Swapping side chains in a nanobody against CasB/Cse2

The target is the CRISPR type I-E-associated protein CasB/Cse2 from an unclassified Variovorax, possibly just one domain of it: MTPPNPSLSAANIVVSAIFALKASRNPEYFRLRRGSEALHAMFEPTFPQTRQALSAAGHRVRDENLACALLLLPHVGQGKASLGQALGDKKHPYSALRFQQLVTAEGPEELFTHVHRAIRFVEGQVSPFSIADLALNWTEGYADVLRKRLVADYHSVKLTAA

The starting binder is a nanobody, numbered sequentially along its chain: QVQLQESGGGLEQPGGSLRLSCATSGVTYTILVIGWYRQAPGKQRELVATFGAVLGANYADFVEGRFTISRDNAKNTVYLQMNGLRPEDTAVYYCHAFASDPGDYSFDEYWGQGTQVTVSS

Predicted structure:
């Protein structure tokens, strides 16, 4: 029997968890928004629940990357641009130095610091799926793919504005 | 784009039951959170229940265990079983969803047209 819907992506799962907390005004949402370290996310009931949902859907996500996503997403609104596109905005671009620091981050803990700052710069006006994808997949085996995408998006938005 | 069609509203007596349905369509979308809101005359729209893939069902306090939200993925339909109806449950009930569009980097909110529930006093 073919399922009626495609499997949920890892980004969809994590974003749906945070938005459900926000919609219900769950205190976990506000505690995650205040957190800055992986343990802050790992102590919340949403962490094992989300980890289980990811595993059930066939996604393997490291705990520190999941924590990074759960800590960042409460700061994100309903923007449609990727992070690279939002930071490369023609009128108010993110500084090249700060962008370089973000792109060269090693590991999800350093990534959190720089992406958190970047989200504040764009006042949360960035796609939550872009943020989730970045956080969940910032690993030694894949981060360079994301770095190249960030750089291409940053320059593409800047080059297309007239 | 996502379309939400509610059905199942109507007139009922206090203590009665109704089952609301919300059929979802749009083969290229993913539902992230779906649920029910209601709006009584002269009042603001308020959350009744939500359903999400990770956290399951959540209910407003006024539900007091009388309503149950459920999902049938094979039919792309979400239900609100309403038992123990009271006159104060009289309202238009709206299906609401956060759904992602094709392309993975955007989402929007979608609302149905609403279905009237009337509980006689």
């Amino acid at each position: 029997m073919t399922p009626p819907n495609p499997s949920l992506s890892a980004a969809n799962i994590v974003v749906s968890a945070i938005f459900a907390l926000k919609a219900s005004r769950n205190p976990e949402y506000f505690r995650l928004r205040r957190g800055s370290e992986a343990l802050h996310a790992m102590f919340e009931p949403t962490f094992p629940q989300t980890r289980q949902a990811l595993s059930a859907a066939g996604h393997r996500v490291r705990d520190e990357n999941l924590a990074c996503a759960l800590l960042l997403l409460p700061h994100v609104g309903q923007g449609k641009a990727s992070l690279g596109q939002a930071l490369g905005d023609k009128k108010h671009p993110y500084s090249a130095l700060r962008f370089q620091q973000l792109v060269t981050a090693e590991g999800p803990e350093e990534l959190f610091t720089h992406v958190h700052r970047a989200i504040r710069f764009v006042e949360g006006q960035v796609s939550p799926f872009s943020i989730a994808d970045l956080a969940l997949n910032w690993t030694e085996g894949y981060a360079d793919v994301l770095r190249k995408r960030l750089v291409a998006d940053y320059h593409s938005v800047k080059l297309t504005a007239a | 784009q996502v379309q939400l069609q509610e059905s199942g509203g109507g007139l009922e007596q206090p203590g009665g039951s109704l089952r609301l349905s919300c059929a979802t369509s749009g083969v290229t979308y993913t539902i992230l959170v779906i649920g029910w809101y209601r709006q009584a005359p002269g009042k603001q729209r308020e959350l009744v229940a939500t359903f999400g893939a990770v956290l399951g069902a959540n209910y407003a306090d006024f539900v007091e265990g009388r309503f149950t939200i459920s999902r049938d993925n094979a039919k792309n339909t979400v239900y609100l079983q309403m038992n123990g109806l009271r006159p104060e449950d009289t309202a238009v009930y709206y299906c609401h969803a956060f759904a992602s569009d094709p392309g993975d980097y955007s989402f929007d909110e979608y609302w149905g047209q609403g279905t009237q529930v009337t509980v006689s006093s």

The site spans the target's helical stretch from Asn12 to Ser24, helical residues around Gln49 and Phe129, and loops carrying Leu8, Gln78, Lys80 and Ser127. All structures and binding effects here come from computation, with nothing measured. The starting design is the first running best.

1. Problem: Up, down or flat: how does Val33Asn affect predicted binding? Solution: Flat. In CDR1, valine touches the target's Phe19 and Ala20, whereas asparagine hydrogen-bonds to its Ser16. The polar gain may just offset the nonpolar loss, and valine stays.

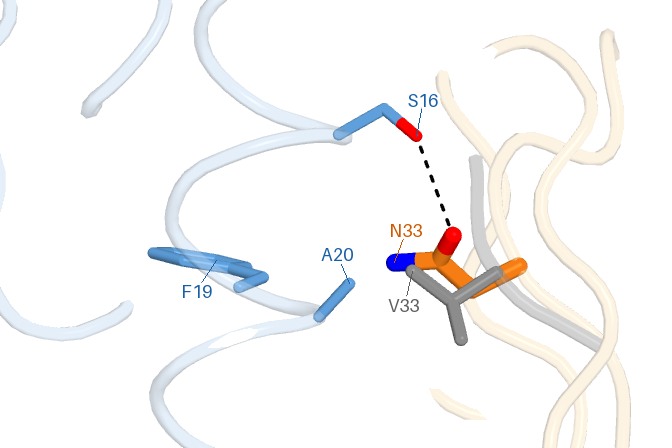
Val33Asn near target Ser16, Phe19 and Ala20, with the old side chain gray, the new one orange and target residues blue. Throughout, dashed lines are the polar contacts of just the one model drawn; the text follows the consensus of the predictions, so the two can differ.

2. Problem: Is the binder with Ser106Tyr predicted to be weaker or stronger? Solution: Stronger. Both CDR3 side chains meet the target's Lys80, but a ring may cover more of lysine's long hydrocarbon stem. Nearby, the binder's Ser100 and Asp104 gain hydrogen bonds to target Asn12. This becomes the running best.

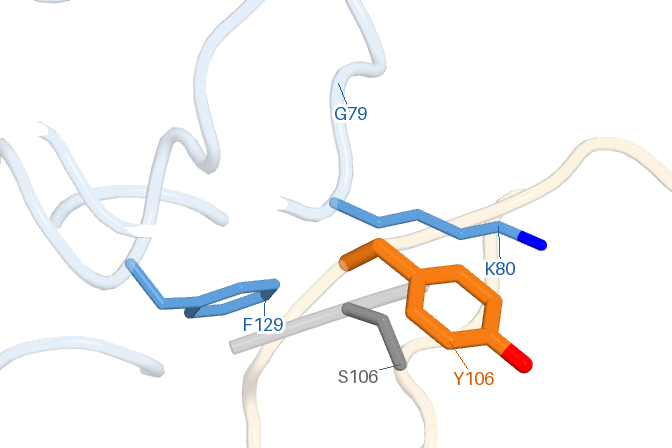
Ser106Tyr beside target Gly79, Lys80 and Phe129.

3. Problem: After Leu55Tyr/Ser100Ala/Tyr105Thr, how well is this binder expected to bind? Solution: Probably better than before. In CDR2, Tyr55 keeps leucine's contacts with target Ala20, Leu21 and Gln49 and adds hydrogen bonds to Thr46 and the Ala17 backbone. In CDR3, Ala100 gives up the bond to target Asn12, while Thr105 retains the backbone bond to Ser127 and reaches Lys80. No swap can be credited alone, and all three carry forward.

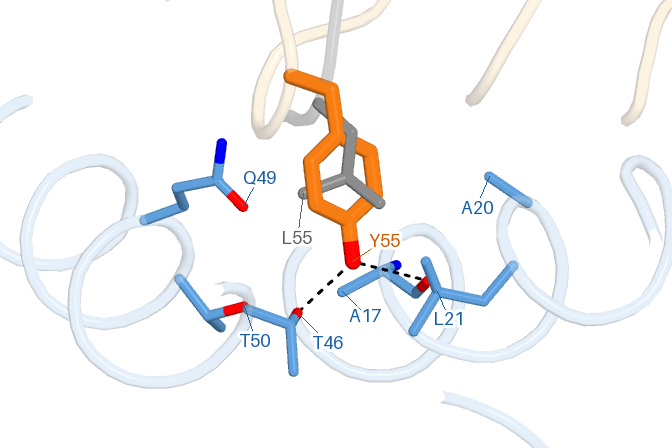
Leu55Tyr among target Ala17, Ala20, Leu21, Thr46 and Gln49.

4. Problem: Does Asp104Thr/Tyr106Asp/Phe107Ser send predicted binding up, down or nowhere? Solution: Down, sharply. Phe107 in CDR3 nestles among the target's Val15, Phe19, Gln78, Pro128 and Phe129, of which serine reaches only Phe129. Thr104 loses the bond to target Asn12, and the binder shifts, although Asp106 forms a salt bridge with Lys80. Removing the ring is a plausible cause, but the swaps share the blame and are dropped.

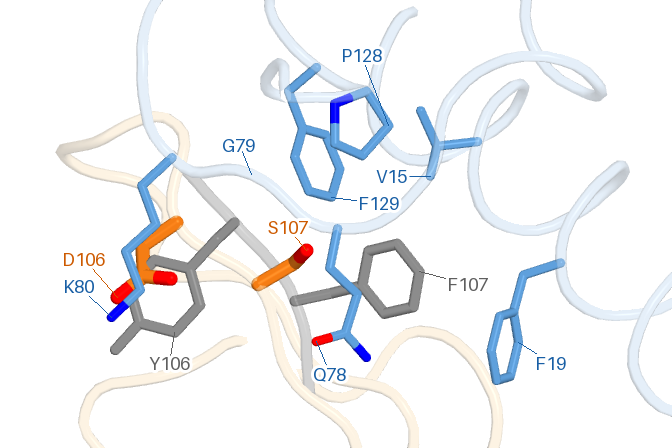
Phe107Ser and Tyr106Asp near target Phe19, Gln78, Lys80 and Phe129.

5. Problem: Weaker or stronger in the model: the binder with Ala53Pro? Solution: Stronger. Alanine in CDR2 only grazes the target, while proline rests against its Leu8 and Ser16. The ring probably fills spare room and may stiffen the loop. This variant is the new running best.

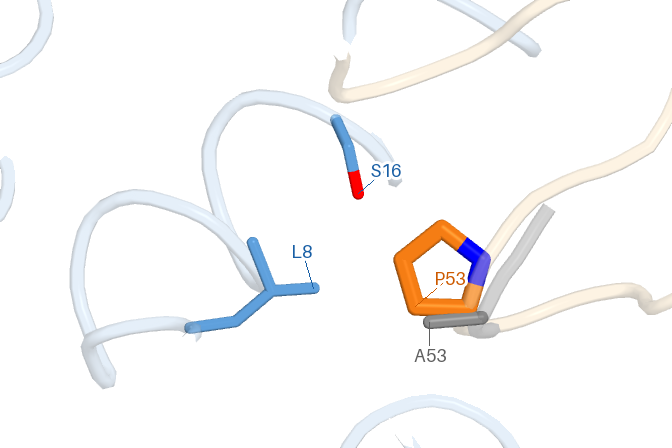
Ala53Pro beside target Leu8 and Ser16.

6. Problem: After Phe107Tyr, what binding is predicted? Solution: Probably about the same as before. Tyrosine loses target Val15 but keeps Phe19, Pro128, Phe129 and the backbone bond to Gln78. Its hydroxyl seems to add nothing, and phenylalanine stays.

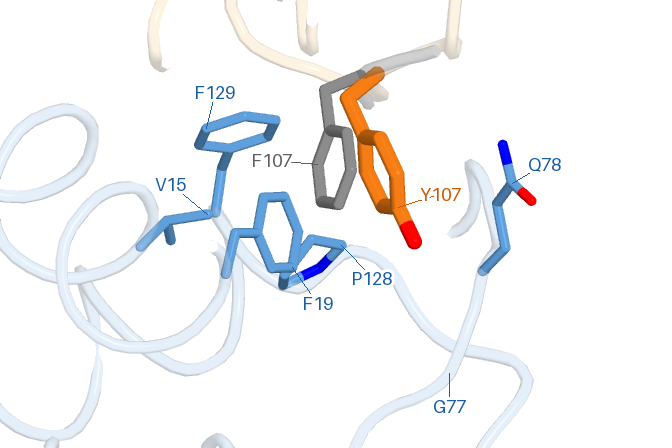
Phe107Tyr among target Val15, Phe19, Gln78, Pro128 and Phe129.

7. Problem: Up, down or flat: what does Tyr106Glu do to computed binding? Solution: Flat. Glutamate lies along the target's Lys80 as tyrosine does, with no salt bridge. A ring is apparently not essential here, though the running best keeps it.

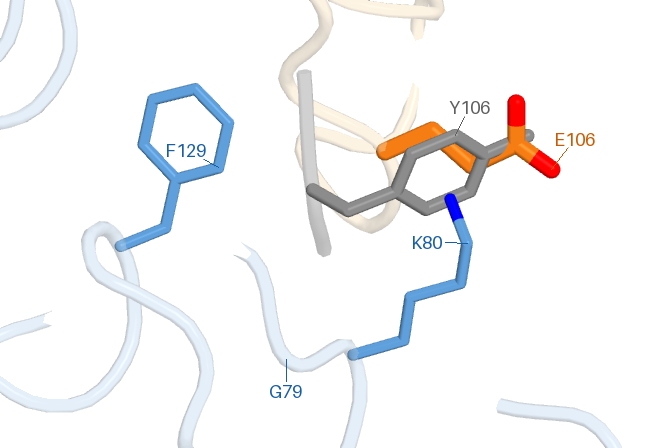
Tyr106Glu beside target Gly79, Lys80 and Phe129.

8. Problem: Is the Phe107Trp variant modelled as weaker or stronger? Solution: Neither. Tryptophan occupies much the same pocket, losing target Val15 and exchanging the bond to Gln78 for one to the Gly77 backbone. The pocket seems to accept different aromatic rings without rewarding extra size. The swap is not kept.

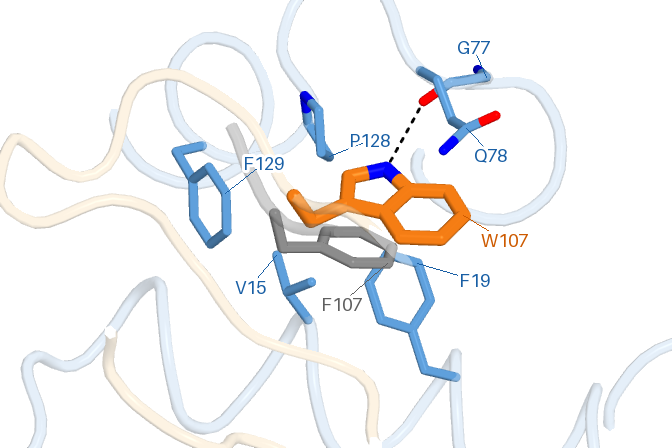
Phe107Trp among target Phe19, Gly77, Gln78, Pro128 and Phe129.

9. Problem: After Val33Arg, how well does the model expect this binder to bind? Solution: Probably much less well than before. In the running best, valine touches target Ser16. Arginine meets Ala20 instead, with no charged partner, and the binder's Val54 loses target Ile13. Since asparagine was tolerated, length or charge is the likely trouble. Valine stays.

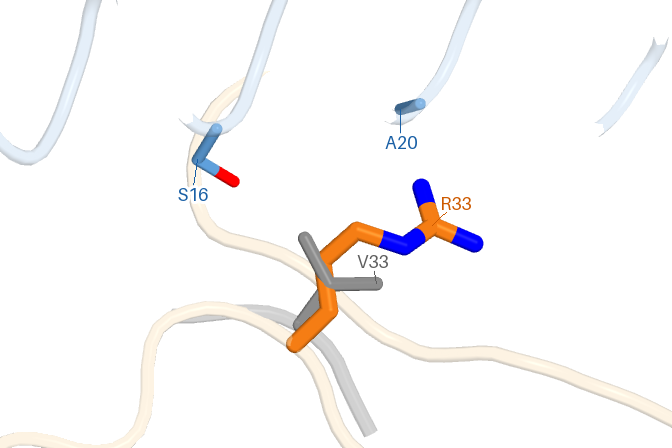
Val33Arg near target Ser16 and Ala20.

10. Problem: Does predicted binding go up, go down or stay flat with Leu32Thr/Pro53Leu/Val54Phe? Solution: It goes far down. Thr32 in CDR1 hydrogen-bonds to target Ser16 but abandons Asn12 and Phe129, and Leu53 finds no lasting contact. Phe54 keeps target Ile13 but moves toward Leu8, away from Ala17, Gln49, Thr50 and Ala53. The larger CDR2 residues may fit poorly, though no swap is isolated and none is kept.

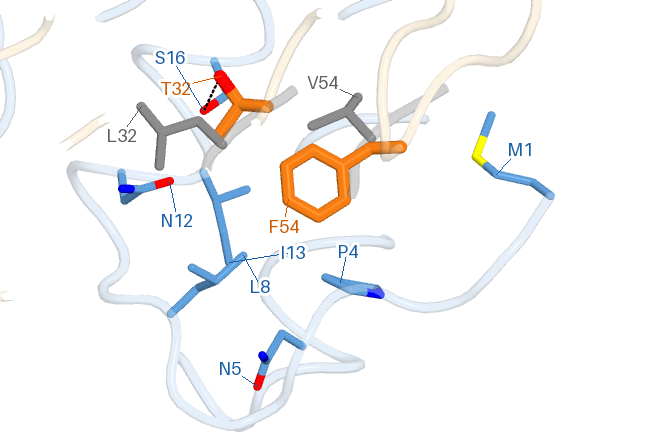
Val54Phe and Leu32Thr near target Leu8, Asn12, Ile13 and Ser16.

11. Problem: Weaker or stronger, by prediction: the binder with Tyr106Asp alone? Solution: Weaker. Aspartate forms a salt bridge with target Lys80, but the binder's Thr105 loses that lysine and Phe107 loses its backbone bond to Gln78. With serine also trailing tyrosine and glutamate matching it, length may matter more than charge. Tyrosine stays.

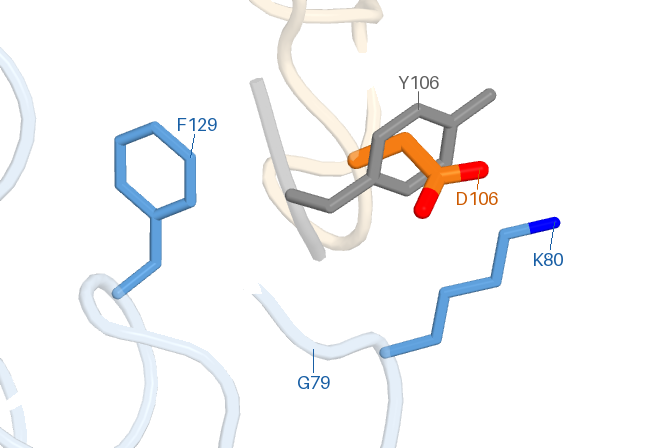
Tyr106Asp beside target Gly79, Lys80 and Phe129.

12. Problem: After Leu32Tyr, how well is the binder predicted to hold on? Solution: Probably far less well. Tyrosine hydrogen-bonds to target Asn12 and reaches Leu8, but leaves Phe129. The binder's Pro53 and Val54 also lose target Ser16 and Ile13, respectively, suggesting that the bulky ring disturbs the neighbouring loop. Leucine stays.

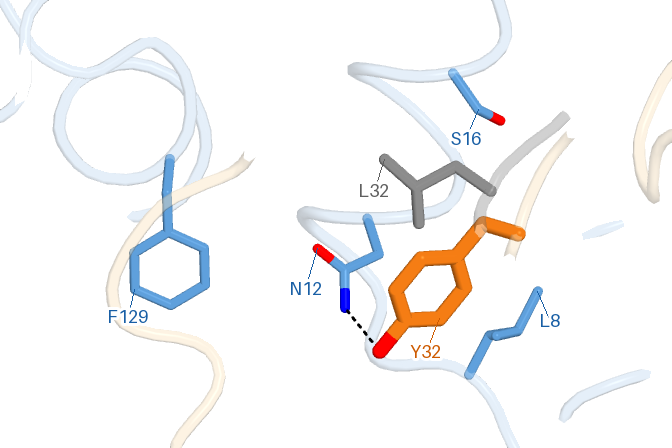
Leu32Tyr near target Leu8, Asn12, Ser16 and Phe129.

13. Problem: Up, down or flat: how does Pro53Glu affect modelled binding? Solution: Down. Glutamate still touches target Leu8 but loses Ser16. It probably suffers from placing a charge beside a greasy residue and from lacking proline's rigidity. Proline stays.

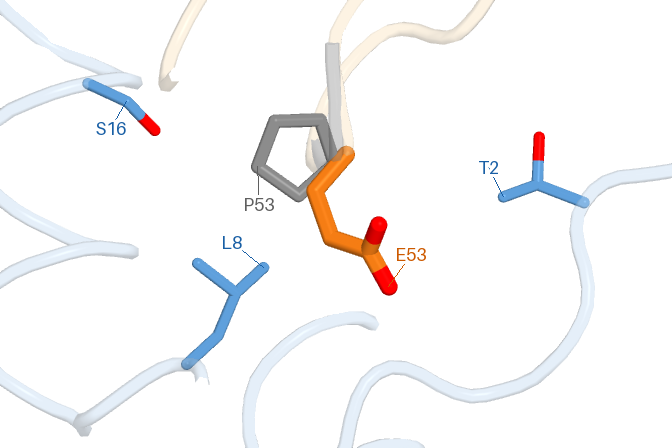
Pro53Glu near target Thr2, Leu8 and Ser16.

14. Problem: Is Val54Gly expected to make the binder weaker or stronger? Solution: Much weaker. Valine sits between target helices, touching Ile13, Ala17, Gln49, Thr50 and Ala53, whereas glycine hardly reaches them. The binder's Tyr55 also loses target Leu21 and Thr46. An empty cavity and a looser loop are the likely costs, and valine stays.

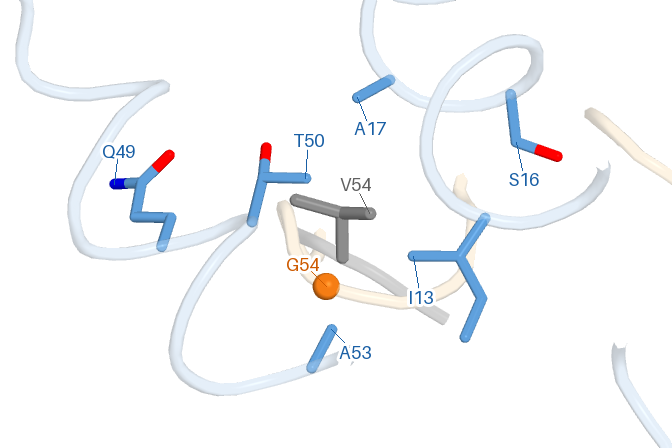
Val54Gly among target Ile13, Ala17, Gln49, Thr50 and Ala53.

15. Problem: After Tyr55Val/Thr105Tyr/Phe107Tyr, how well does this binder bind in the model? Solution: Probably less well than before. Val55 keeps nonpolar contacts but cannot make tyrosine's hydrogen bonds to target Ala17 and Thr46. Tyr105 loses target Lys80, and Tyr107 loses Val15 and the bond to Gln78. Phe107Tyr alone was neutral, so suspicion falls on the other swaps without separating them. None is kept.

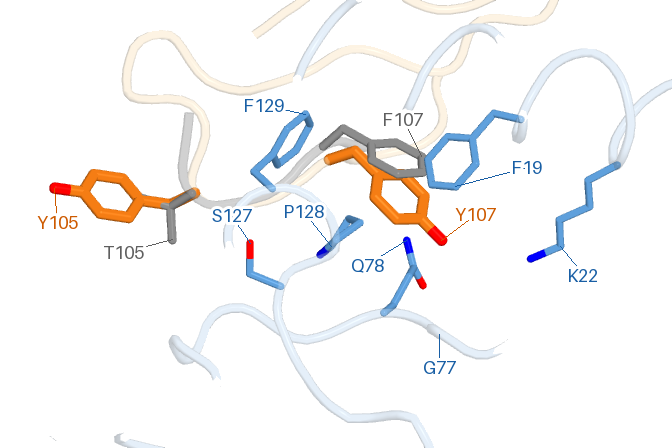
Phe107Tyr and Thr105Tyr near target Phe19, Gln78, Ser127 and Phe129.

16. Problem: Up, down or flat: where does Thr105Asp take predicted binding? Solution: Steeply down. Aspartate keeps the backbone bond to target Ser127 but loses Lys80 rather than pairing with it, and the binder's Phe107 loses target Val15. These modest changes do not fully explain the drop, though an unpaired charge may contribute. Threonine stays.

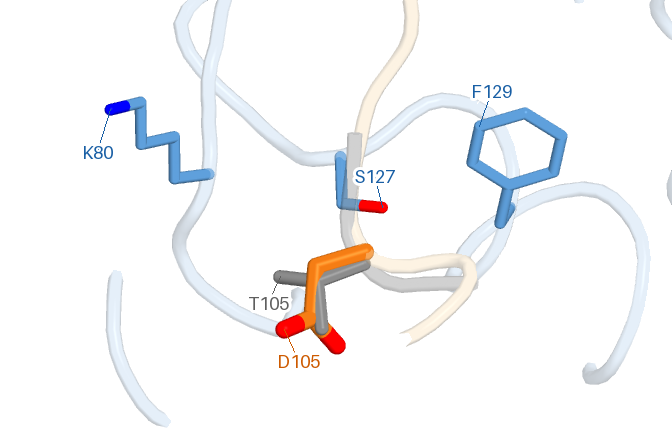
Thr105Asp near target Lys80, Ser127 and Phe129.

17. Problem: Weaker or stronger, as computed: the binder with Ala100Lys? Solution: Far weaker. Lysine keeps alanine's contact with target Phe129 and reaches Asn12, but the binder's Asp104 loses its bond to Asn12 and Phe107 loses target Val15. A long, charged side chain probably crowds this spot. Alanine stays.

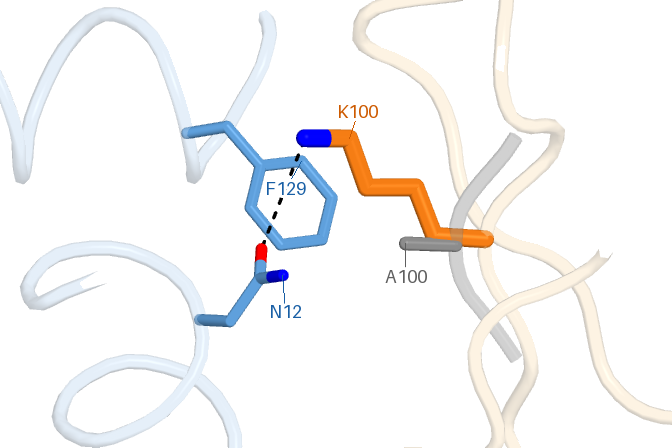
Ala100Lys beside target Asn12 and Phe129.

The overall best is variant 5, carrying Ala53Pro/Leu55Tyr/Ser100Ala/Tyr105Thr/Ser106Tyr. It is predicted to bind far better than the start, with a confidently modelled interface: QVQLQESGGGLEQPGGSLRLSCATSGVTYTILVIGWYRQAPGKQRELVATFGPVYGANYADFVEGRFTISRDNAKNTVYLQMNGLRPEDTAVYYCHAFAADPGDTYFDEYWGQGTQVTVSS

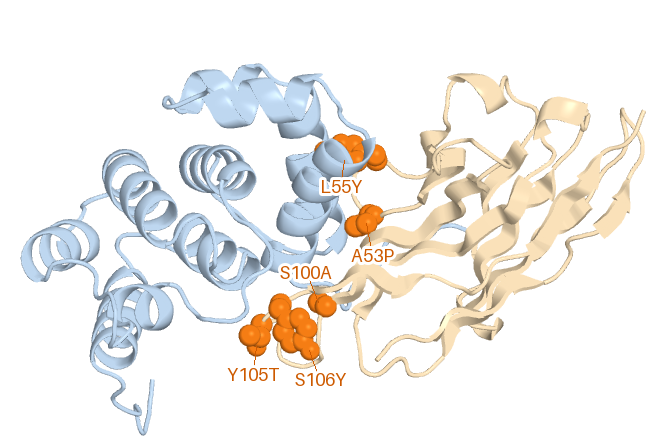
The final complex, with the target pale blue, the binder pale orange and side chains that differ from the start as orange spheres.

What does this target want? In CDR2, the predictions favor proline at 53 against target Leu8 and Ser16, compact valine at 54 between the helices, and tyrosine at 55 bonding to Ala17 and Thr46, although position 55 was never changed alone. In CDR1, they favor leucine at 32 beside target Asn12 and Phe129, and a modest side chain at 33.

In CDR3, they favor a small residue at 100, aspartate at 104 bonding to target Asn12, threonine at 105, and tyrosine or glutamate at 106 along Lys80. Position 107 suits an aromatic ring among target Phe19, Pro128 and Phe129. The predictions argue against tyrosine at 32, long positive side chains at 33 or 100, glutamate at 53, glycine at 54, and aspartate at 105 or 106. A new hydrogen bond or salt bridge seems a poor trade when it unsettles the surrounding fit.